# Reading the interface between a minibinder and a LexA-type domain

Target sequence: MSRRATGLSLRQEAVLSVVGEWIAEHGEGPSIRWIGARVGLSSTSSVAYQLGRLEELGLISRTGRRWQTCRFHP

Starting binder sequence: SMSFEELARRAEELVQRAKRALREGRLEEADSILSEVARTIIAMKRAARTKRDVKIYLKYSRLFVKLYVELEKKEAEAAAQ

This is the structural model for those sequences.
């Protein structure tokens, strides 16, 4: 039974949370390395996979090598 | 609907319950409680009106991530057995 109202896994919620926290404090997206350290994912490939899934869902987007939250491209 | 203060109180209660579940090795329960924490933080973000409110829900967002990382570590340890 899924207990996640958004349809996201708990790991995806954690990644989205740390990205949102960083952007709220700094105005631009965090590095992949920082995200991994924050959520306990040691592989940059694992972090990139999660970010890609979130991007496919439209919850984040990229400008250059930085991520932005809650921006849906028309 | 719940006020920001009521949501913050709920978030604190849920965080303490998640900490207890993690200490006692009840990982499925901790997963369920952390899902409720995530939902509660979303509601807090929607209800936030002031910069003080924003600082508070960000505190709980950081607590959520900390406990999630702890849960993942404990789940990995259990799977390795």
């Amino acid at each position: 039974m899924s207990r996640r109202a958004t349809g996201l896994s708990l790991r995806q919620e954690a990644v989205l949370s740390v990205v949102g926290e960083w952007i709220a404090e700094h105005g631009e997206g965090p590095s992949i390395r920082w995200i991994g350290a924050r959520v306990g994912l040691s592989s940059t490939s694992s972090v990139a996979y999660q970010l890609g899934r979130l991007e496919e869902l439209g919850l984040i987007s990229r400008t250059g090598r930085r991520w932005q939250t809650c921006r849906f491209h028309p | 609907s719940m006020s920001f203060e009521e949501l913050a109180r709920r978030a604190e209660e849920l965080v303490q319950r998640a900490k207890r579940a993690l200490r006692e090795g009840r990982l499925e329960e901790a997963d369920s409680i952390l899902s409720e924490v995530a939902r509660t933080i979303i509601a807090m973000k929607r209800a936030a009106r002031t910069k003080r409110d924003v600082k508070i829900y960000l505190k709980y967002s950081r607590l959520f991530v900390k406990l999630y990382v702890e849960l993942e570590k404990k789940e990995a340890e259990a799977a390795a057995q």

The target was a LexA repressor DNA-binding domain-containing protein from Streptomyces, possibly just one domain of it, and the binder was an 81-residue minibinder. The site was mostly helical, mixing nonpolar target residues (Leu10, Ala14, Val18, Val39) with acidic ones (Glu13, Glu21, Glu25) and basic ones (Arg11, Arg38). The binder faced it with helices 2 and 3.

All structures and binding outcomes here were computed, not measured. Each variant carried binder mutations made on the best design so far, the incumbent, and was compared with it.

## The contact faces of helices 2 and 3

Changing arginine 62 to lysine reduced predicted binding. On helix 3, the arginine had rested against target Glu21, shared a backbone hydrogen bond with it and formed a salt bridge with target Glu25. Lysine kept the charge, but the variant could not be placed reliably, leaving the cause unclear.

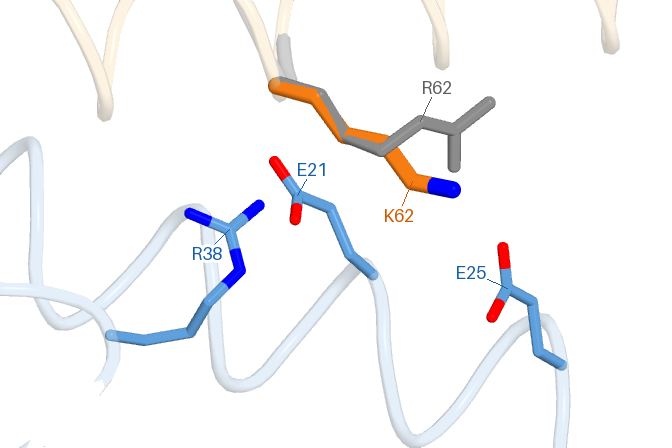
Arginine 62 (gray) to lysine (orange), laid onto the earlier pose, with target Glu21, Glu25 and Arg38 in blue. These views use one predicted model apiece and draw its polar contacts as dashes; the text goes by what most predictions agree on, which may be fewer bonds.

Arginine 39 to tryptophan, together with tyrosine 68 to leucine, was predicted to be damaging. Binder Arg39 had only grazed the target, whereas Tyr68 had lain against target Leu10, Arg11 and Ala14 and hydrogen-bonded to Arg11. Losing the tyrosine seemed the likelier cause, though neither change was isolated and no dependable pose emerged.

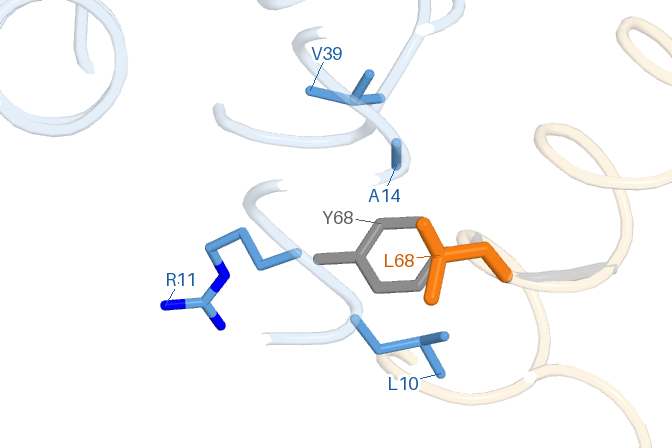
Tyrosine 68 to leucine, overlaid on the earlier pose beside target Leu10, Arg11, Ala14 and Val39.

With aspartate 31 to glutamate and serine 35 to phenylalanine, the modelled interaction got weaker. On helix 2, the aspartate had formed salt bridges with target Arg3 and Arg4, and the serine had touched that same Arg4. Larger side chains may have fitted poorly there, but the new placement was uncertain.

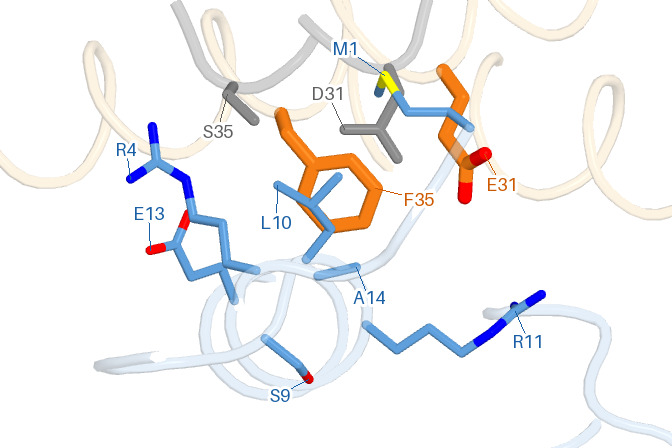
Aspartate 31 to glutamate and serine 35 to phenylalanine, with target residues including Arg4, Leu10 and Glu13.

Lysine 66 to aspartate improved predicted binding greatly, and this variant became the incumbent. The lysine, on helix 3, had held no steady contact. Aspartate formed a salt bridge with target Arg38, and binder Arg62 gained a backbone hydrogen bond to the same residue. The charge reversal probably turned an unfavorable neighbor of that target arginine into a partner.

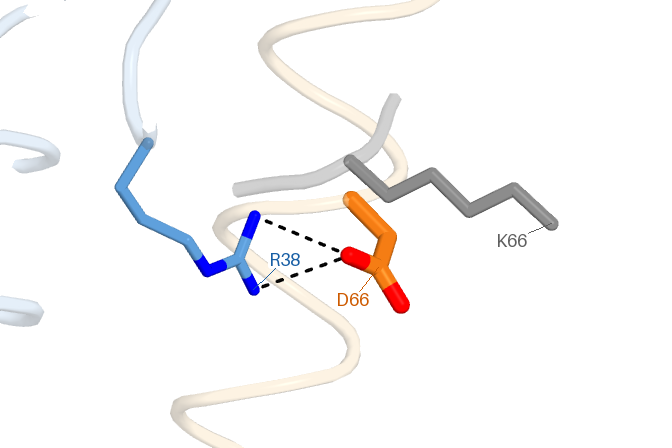
Lysine 66 to aspartate, with target Arg38.

## The nonpolar patch and its rim

Aspartate 31 to phenylalanine was expected to reduce affinity sharply. In the incumbent, the aspartate only brushed target Leu10, and the variant had no reliable pose, so the contacts did not explain so large a loss.

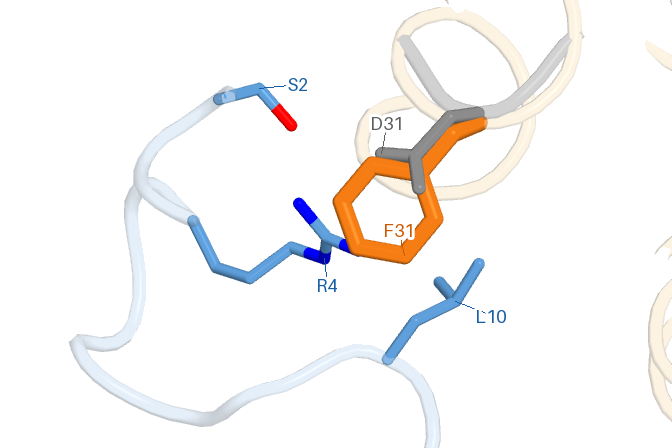
Aspartate 31 to phenylalanine, laid onto the earlier pose with target Ser2, Arg4 and Leu10.

Valine 65 to glutamate plus valine 69 to aspartate made the modelled interaction far weaker. On helix 3, Val65 had nestled against target Val18 and Arg38, and binder Val69 against target Val39. No convincing complex remained, plausibly because carboxylates are costly to strip of water and press against nonpolar side chains.

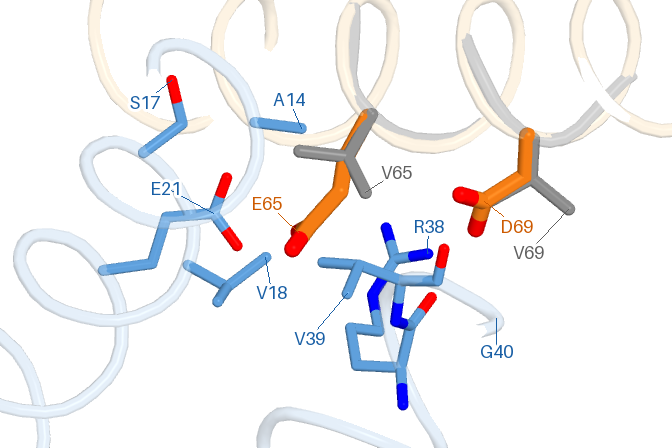
Valine 65 to glutamate and valine 69 to aspartate, overlaid on the earlier pose near target Val18, Arg38 and Val39.

Predicted binding fell steeply on changing aspartate 31 to methionine. A flexible nonpolar chain replaced a charge that had scarcely reached target Leu10, and the binder's position became uncertain. That faint contact again offered no explanation.

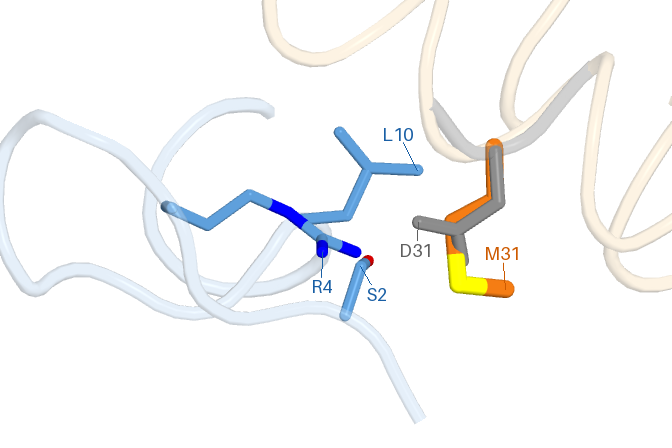
Aspartate 31 to methionine, set on the earlier pose with target Ser2, Arg4 and Leu10.

Lysine 45 to threonine with serine 61 to histidine was predicted to be severely damaging. The lysine, on helix 2, had only skimmed target His73, while the serine, on helix 3, had sat against target Glu21 and hydrogen-bonded to it. Histidine may have been too bulky for that spot, although the paired change and an unreliable pose left this open.

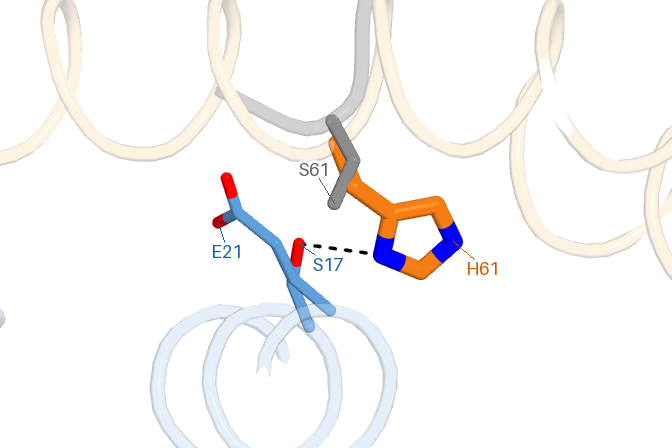
Serine 61 to histidine, with target Ser17 and Glu21.

Serine 35 to alanine left predicted binding essentially unchanged, and the incumbent stayed. Serine had made glancing contact with target Leu10, and alanine did the same with target Arg4 and Leu10, suggesting that the hydroxyl contributed little.

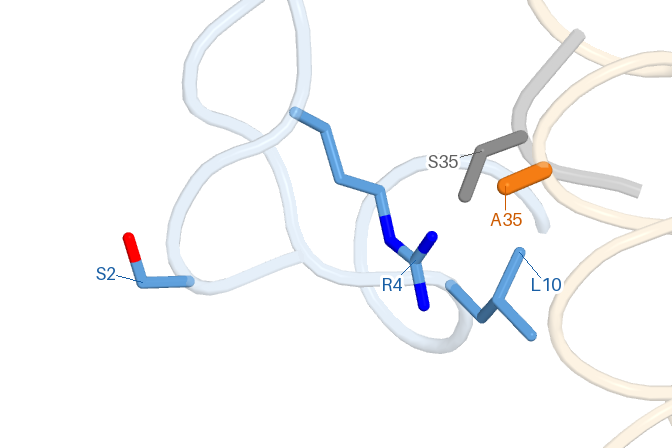
Serine 35 to alanine, with target Ser2, Arg4 and Leu10.

Mutating tyrosine 68 to serine greatly reduced predicted binding. The tyrosine had covered target Leu10, Arg11 and Ala14, with a hydrogen bond to Arg11. Serine retained a hydroxyl but presumably lacked the ring's reach and surface, and the variant found no well-defined pose.

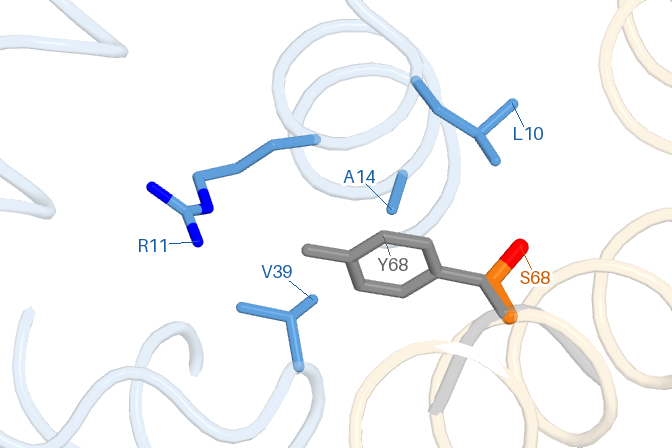
Tyrosine 68 to serine, laid onto the earlier pose with target Leu10, Arg11, Ala14 and Val39.

## Around the target's charged side chains

Isoleucine 42 to leucine combined with arginine 62 to lysine was predicted to be advantageous, and both were carried forward. On helix 2, the isoleucine had lightly touched target Glu13, while leucine made no steady contact. Binder Lys62 kept the backbone hydrogen bonds to target Glu21 and Arg38 and the salt bridge to Glu25, and added a salt bridge to Glu21. That may have helped, but lysine alone had fared worse in the starting design, so any benefit apparently depended on binder Asp66, Leu42 or both.

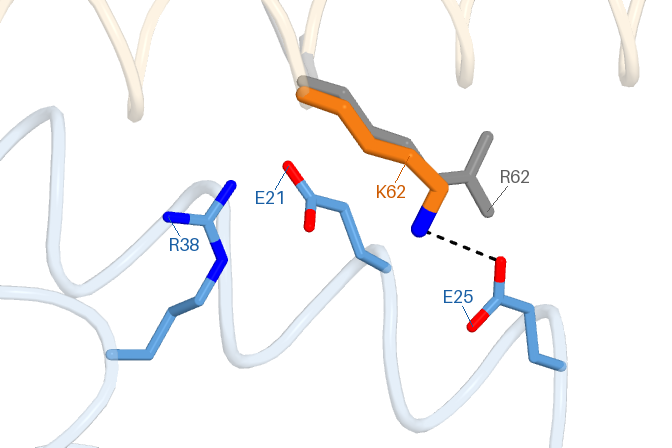
Arginine 62 to lysine, with target Glu21, Glu25 and Arg38.

Valine 54 to lysine, paired with lysine 62 to arginine, weakened the modelled interaction. The new Lys54 on helix 3 reached target Ala24, where valine had made no lasting contact. Binder Arg62 still paired with target Glu25 but lacked the salt bridge to Glu21, a possible cause that this pair could not isolate.

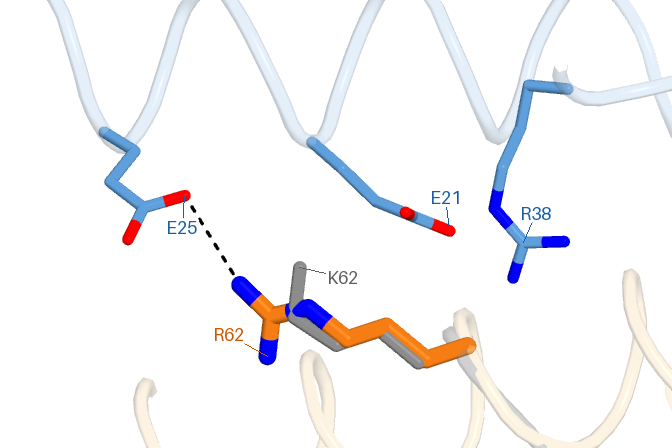
Lysine 62 to arginine, with target Glu21, Glu25 and Arg38.

Leucine 42 to lysine with valine 69 to glutamate was expected to reduce affinity greatly. The leucine had no steady contact to lose, but the valine had leaned on target Val39. No trustworthy pose resulted, and as in the earlier valine pair, an acid at a nonpolar contact was the natural suspect.

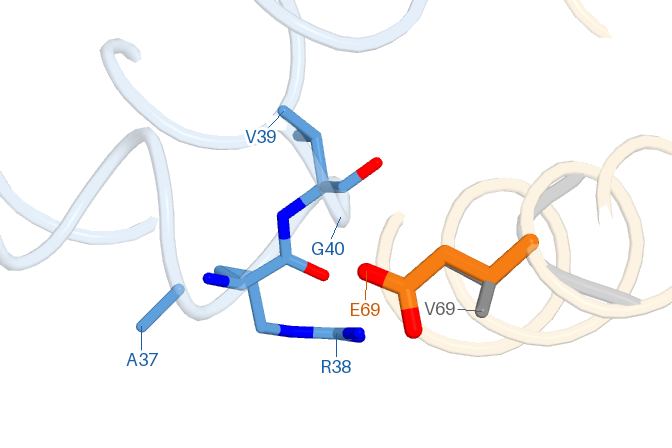
Valine 69 to glutamate, overlaid on the earlier pose near target Arg38 and Val39.

Leucine 42 to arginine strengthened the modelled interaction and gave the next incumbent. Unlike leucine, the long, positive side chain formed a salt bridge with target Glu13, probably the main gain. Elsewhere, binder Arg46 met target Pro74, and binder Leu58 shifted from target Ala24 to Glu25. At target Glu21, binder Lys62 traded its backbone hydrogen bond for close packing, while binder Ser61 lost its packing.

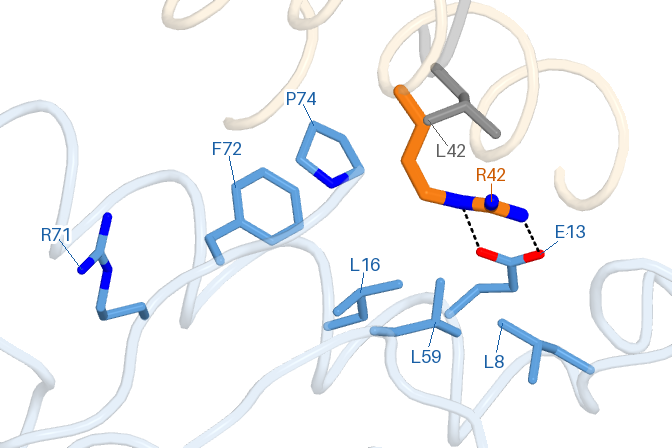
Leucine 42 to arginine, with target residues including Glu13, Phe72 and Pro74.

When aspartate 66 was changed to glutamine, predicted binding was reduced. The neutral amide lost the salt bridge to target Arg38, and binder Lys62 lost its backbone hydrogen bond there. Among other shifts, contacts with target Glu21 and Ala24 returned but evidently did not compensate, supporting a role for the negative charge.

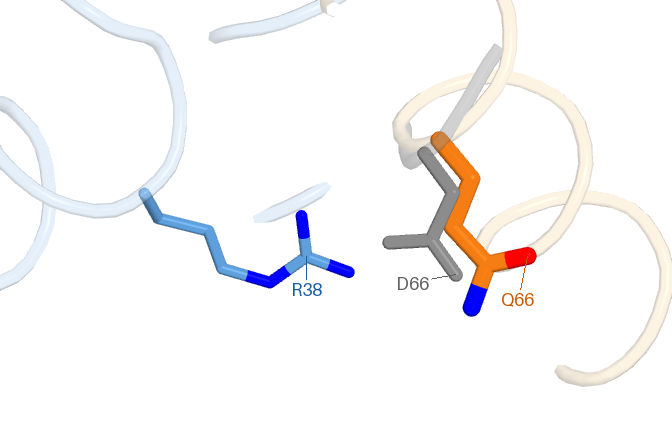
Aspartate 66 to glutamine, with target Arg38.

Serine 61 to histidine alongside lysine 62 to arginine was predicted to be highly damaging. Histidine touched and hydrogen-bonded to target Ser17, replacing the serine's bond to target Glu21. Arginine only grazed target Glu21 and Arg38, without the lysine's salt bridges to Glu21 and Glu25. Together they appeared to dismantle this polar network.

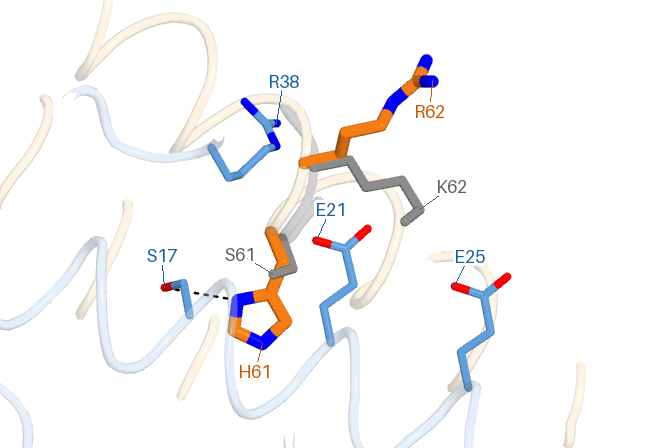
Serine 61 to histidine and lysine 62 to arginine, with target Ser17, Glu21, Glu25 and Arg38.

## Beside target Leu10

Aspartate 31 to tyrosine was predicted to be tolerated, with no clear gain, and was not kept. Tyrosine lay against target Leu10 and hydrogen-bonded to its backbone, where aspartate had hardly made contact. Its hydroxyl might explain the contrast with phenylalanine and methionine, but those were tried on a different incumbent.

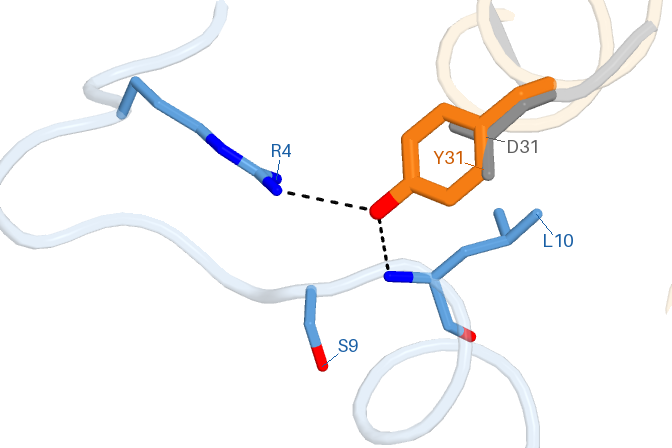
Aspartate 31 to tyrosine, with target Arg4, Ser9 and Leu10.

Tyrosine 68 to isoleucine lowered predicted binding. Isoleucine preserved the contacts with target Leu10 and Ala14 but lost those with Arg11 and Val39, suggesting it was too short to span the patch. Binder Phe64 and Lys62 also lost packing against target Ala14 and Glu21, respectively, although binder Asp31 settled against target Leu10.

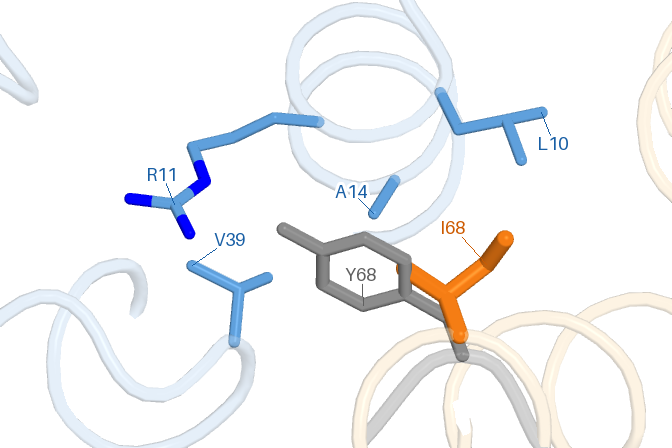
Tyrosine 68 to isoleucine, with target Leu10, Arg11, Ala14 and Val39.

## The interface as a whole

The best design differed from the start by isoleucine 42 to arginine, arginine 62 to lysine and lysine 66 to aspartate. Its predicted binding was greatly improved, and its interface was modelled with confidence.

Best binder sequence: SMSFEELARRAEELVQRAKRALREGRLEEADSILSEVARTIRAMKRAARTKRDVKIYLKYSKLFVDLYVELEKKEAEAAAQ

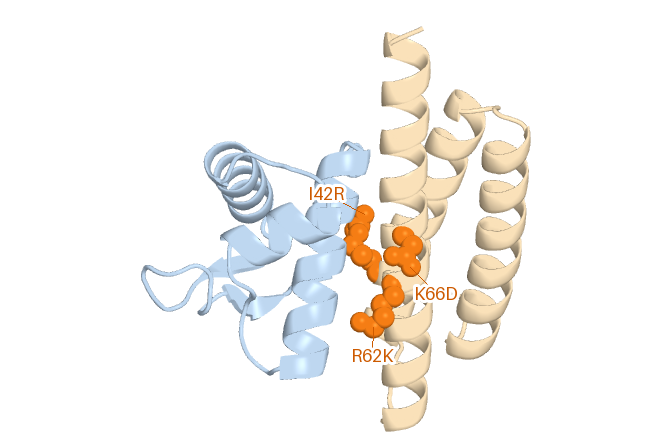
The whole final complex, with the target pale blue, the binder pale orange and side chains that differ from the start as orange spheres.

For this target, the predictions favored a nonpolar center flanked by complementary charges. At the center, binder Tyr68 spanned target Leu10, Arg11, Ala14 and Val39, and binder Val65 and Val69 met target Val18 and Val39. Binder Leu34 and Phe64 added contacts but were never varied. Around them, the favored choices were an acid at 66 facing target Arg38, arginine at 42 facing target Glu13, and a small hydrogen-bonding residue at 61 facing target Glu21. Lysine at 62, bridging target Glu21 and Glu25, was favored only alongside other changes.

The predictions argued against smaller side chains at 68 and phenylalanine or methionine at 31. On the evidence of paired mutations only, they also argued against acids at 65 or 69 and histidine at 61.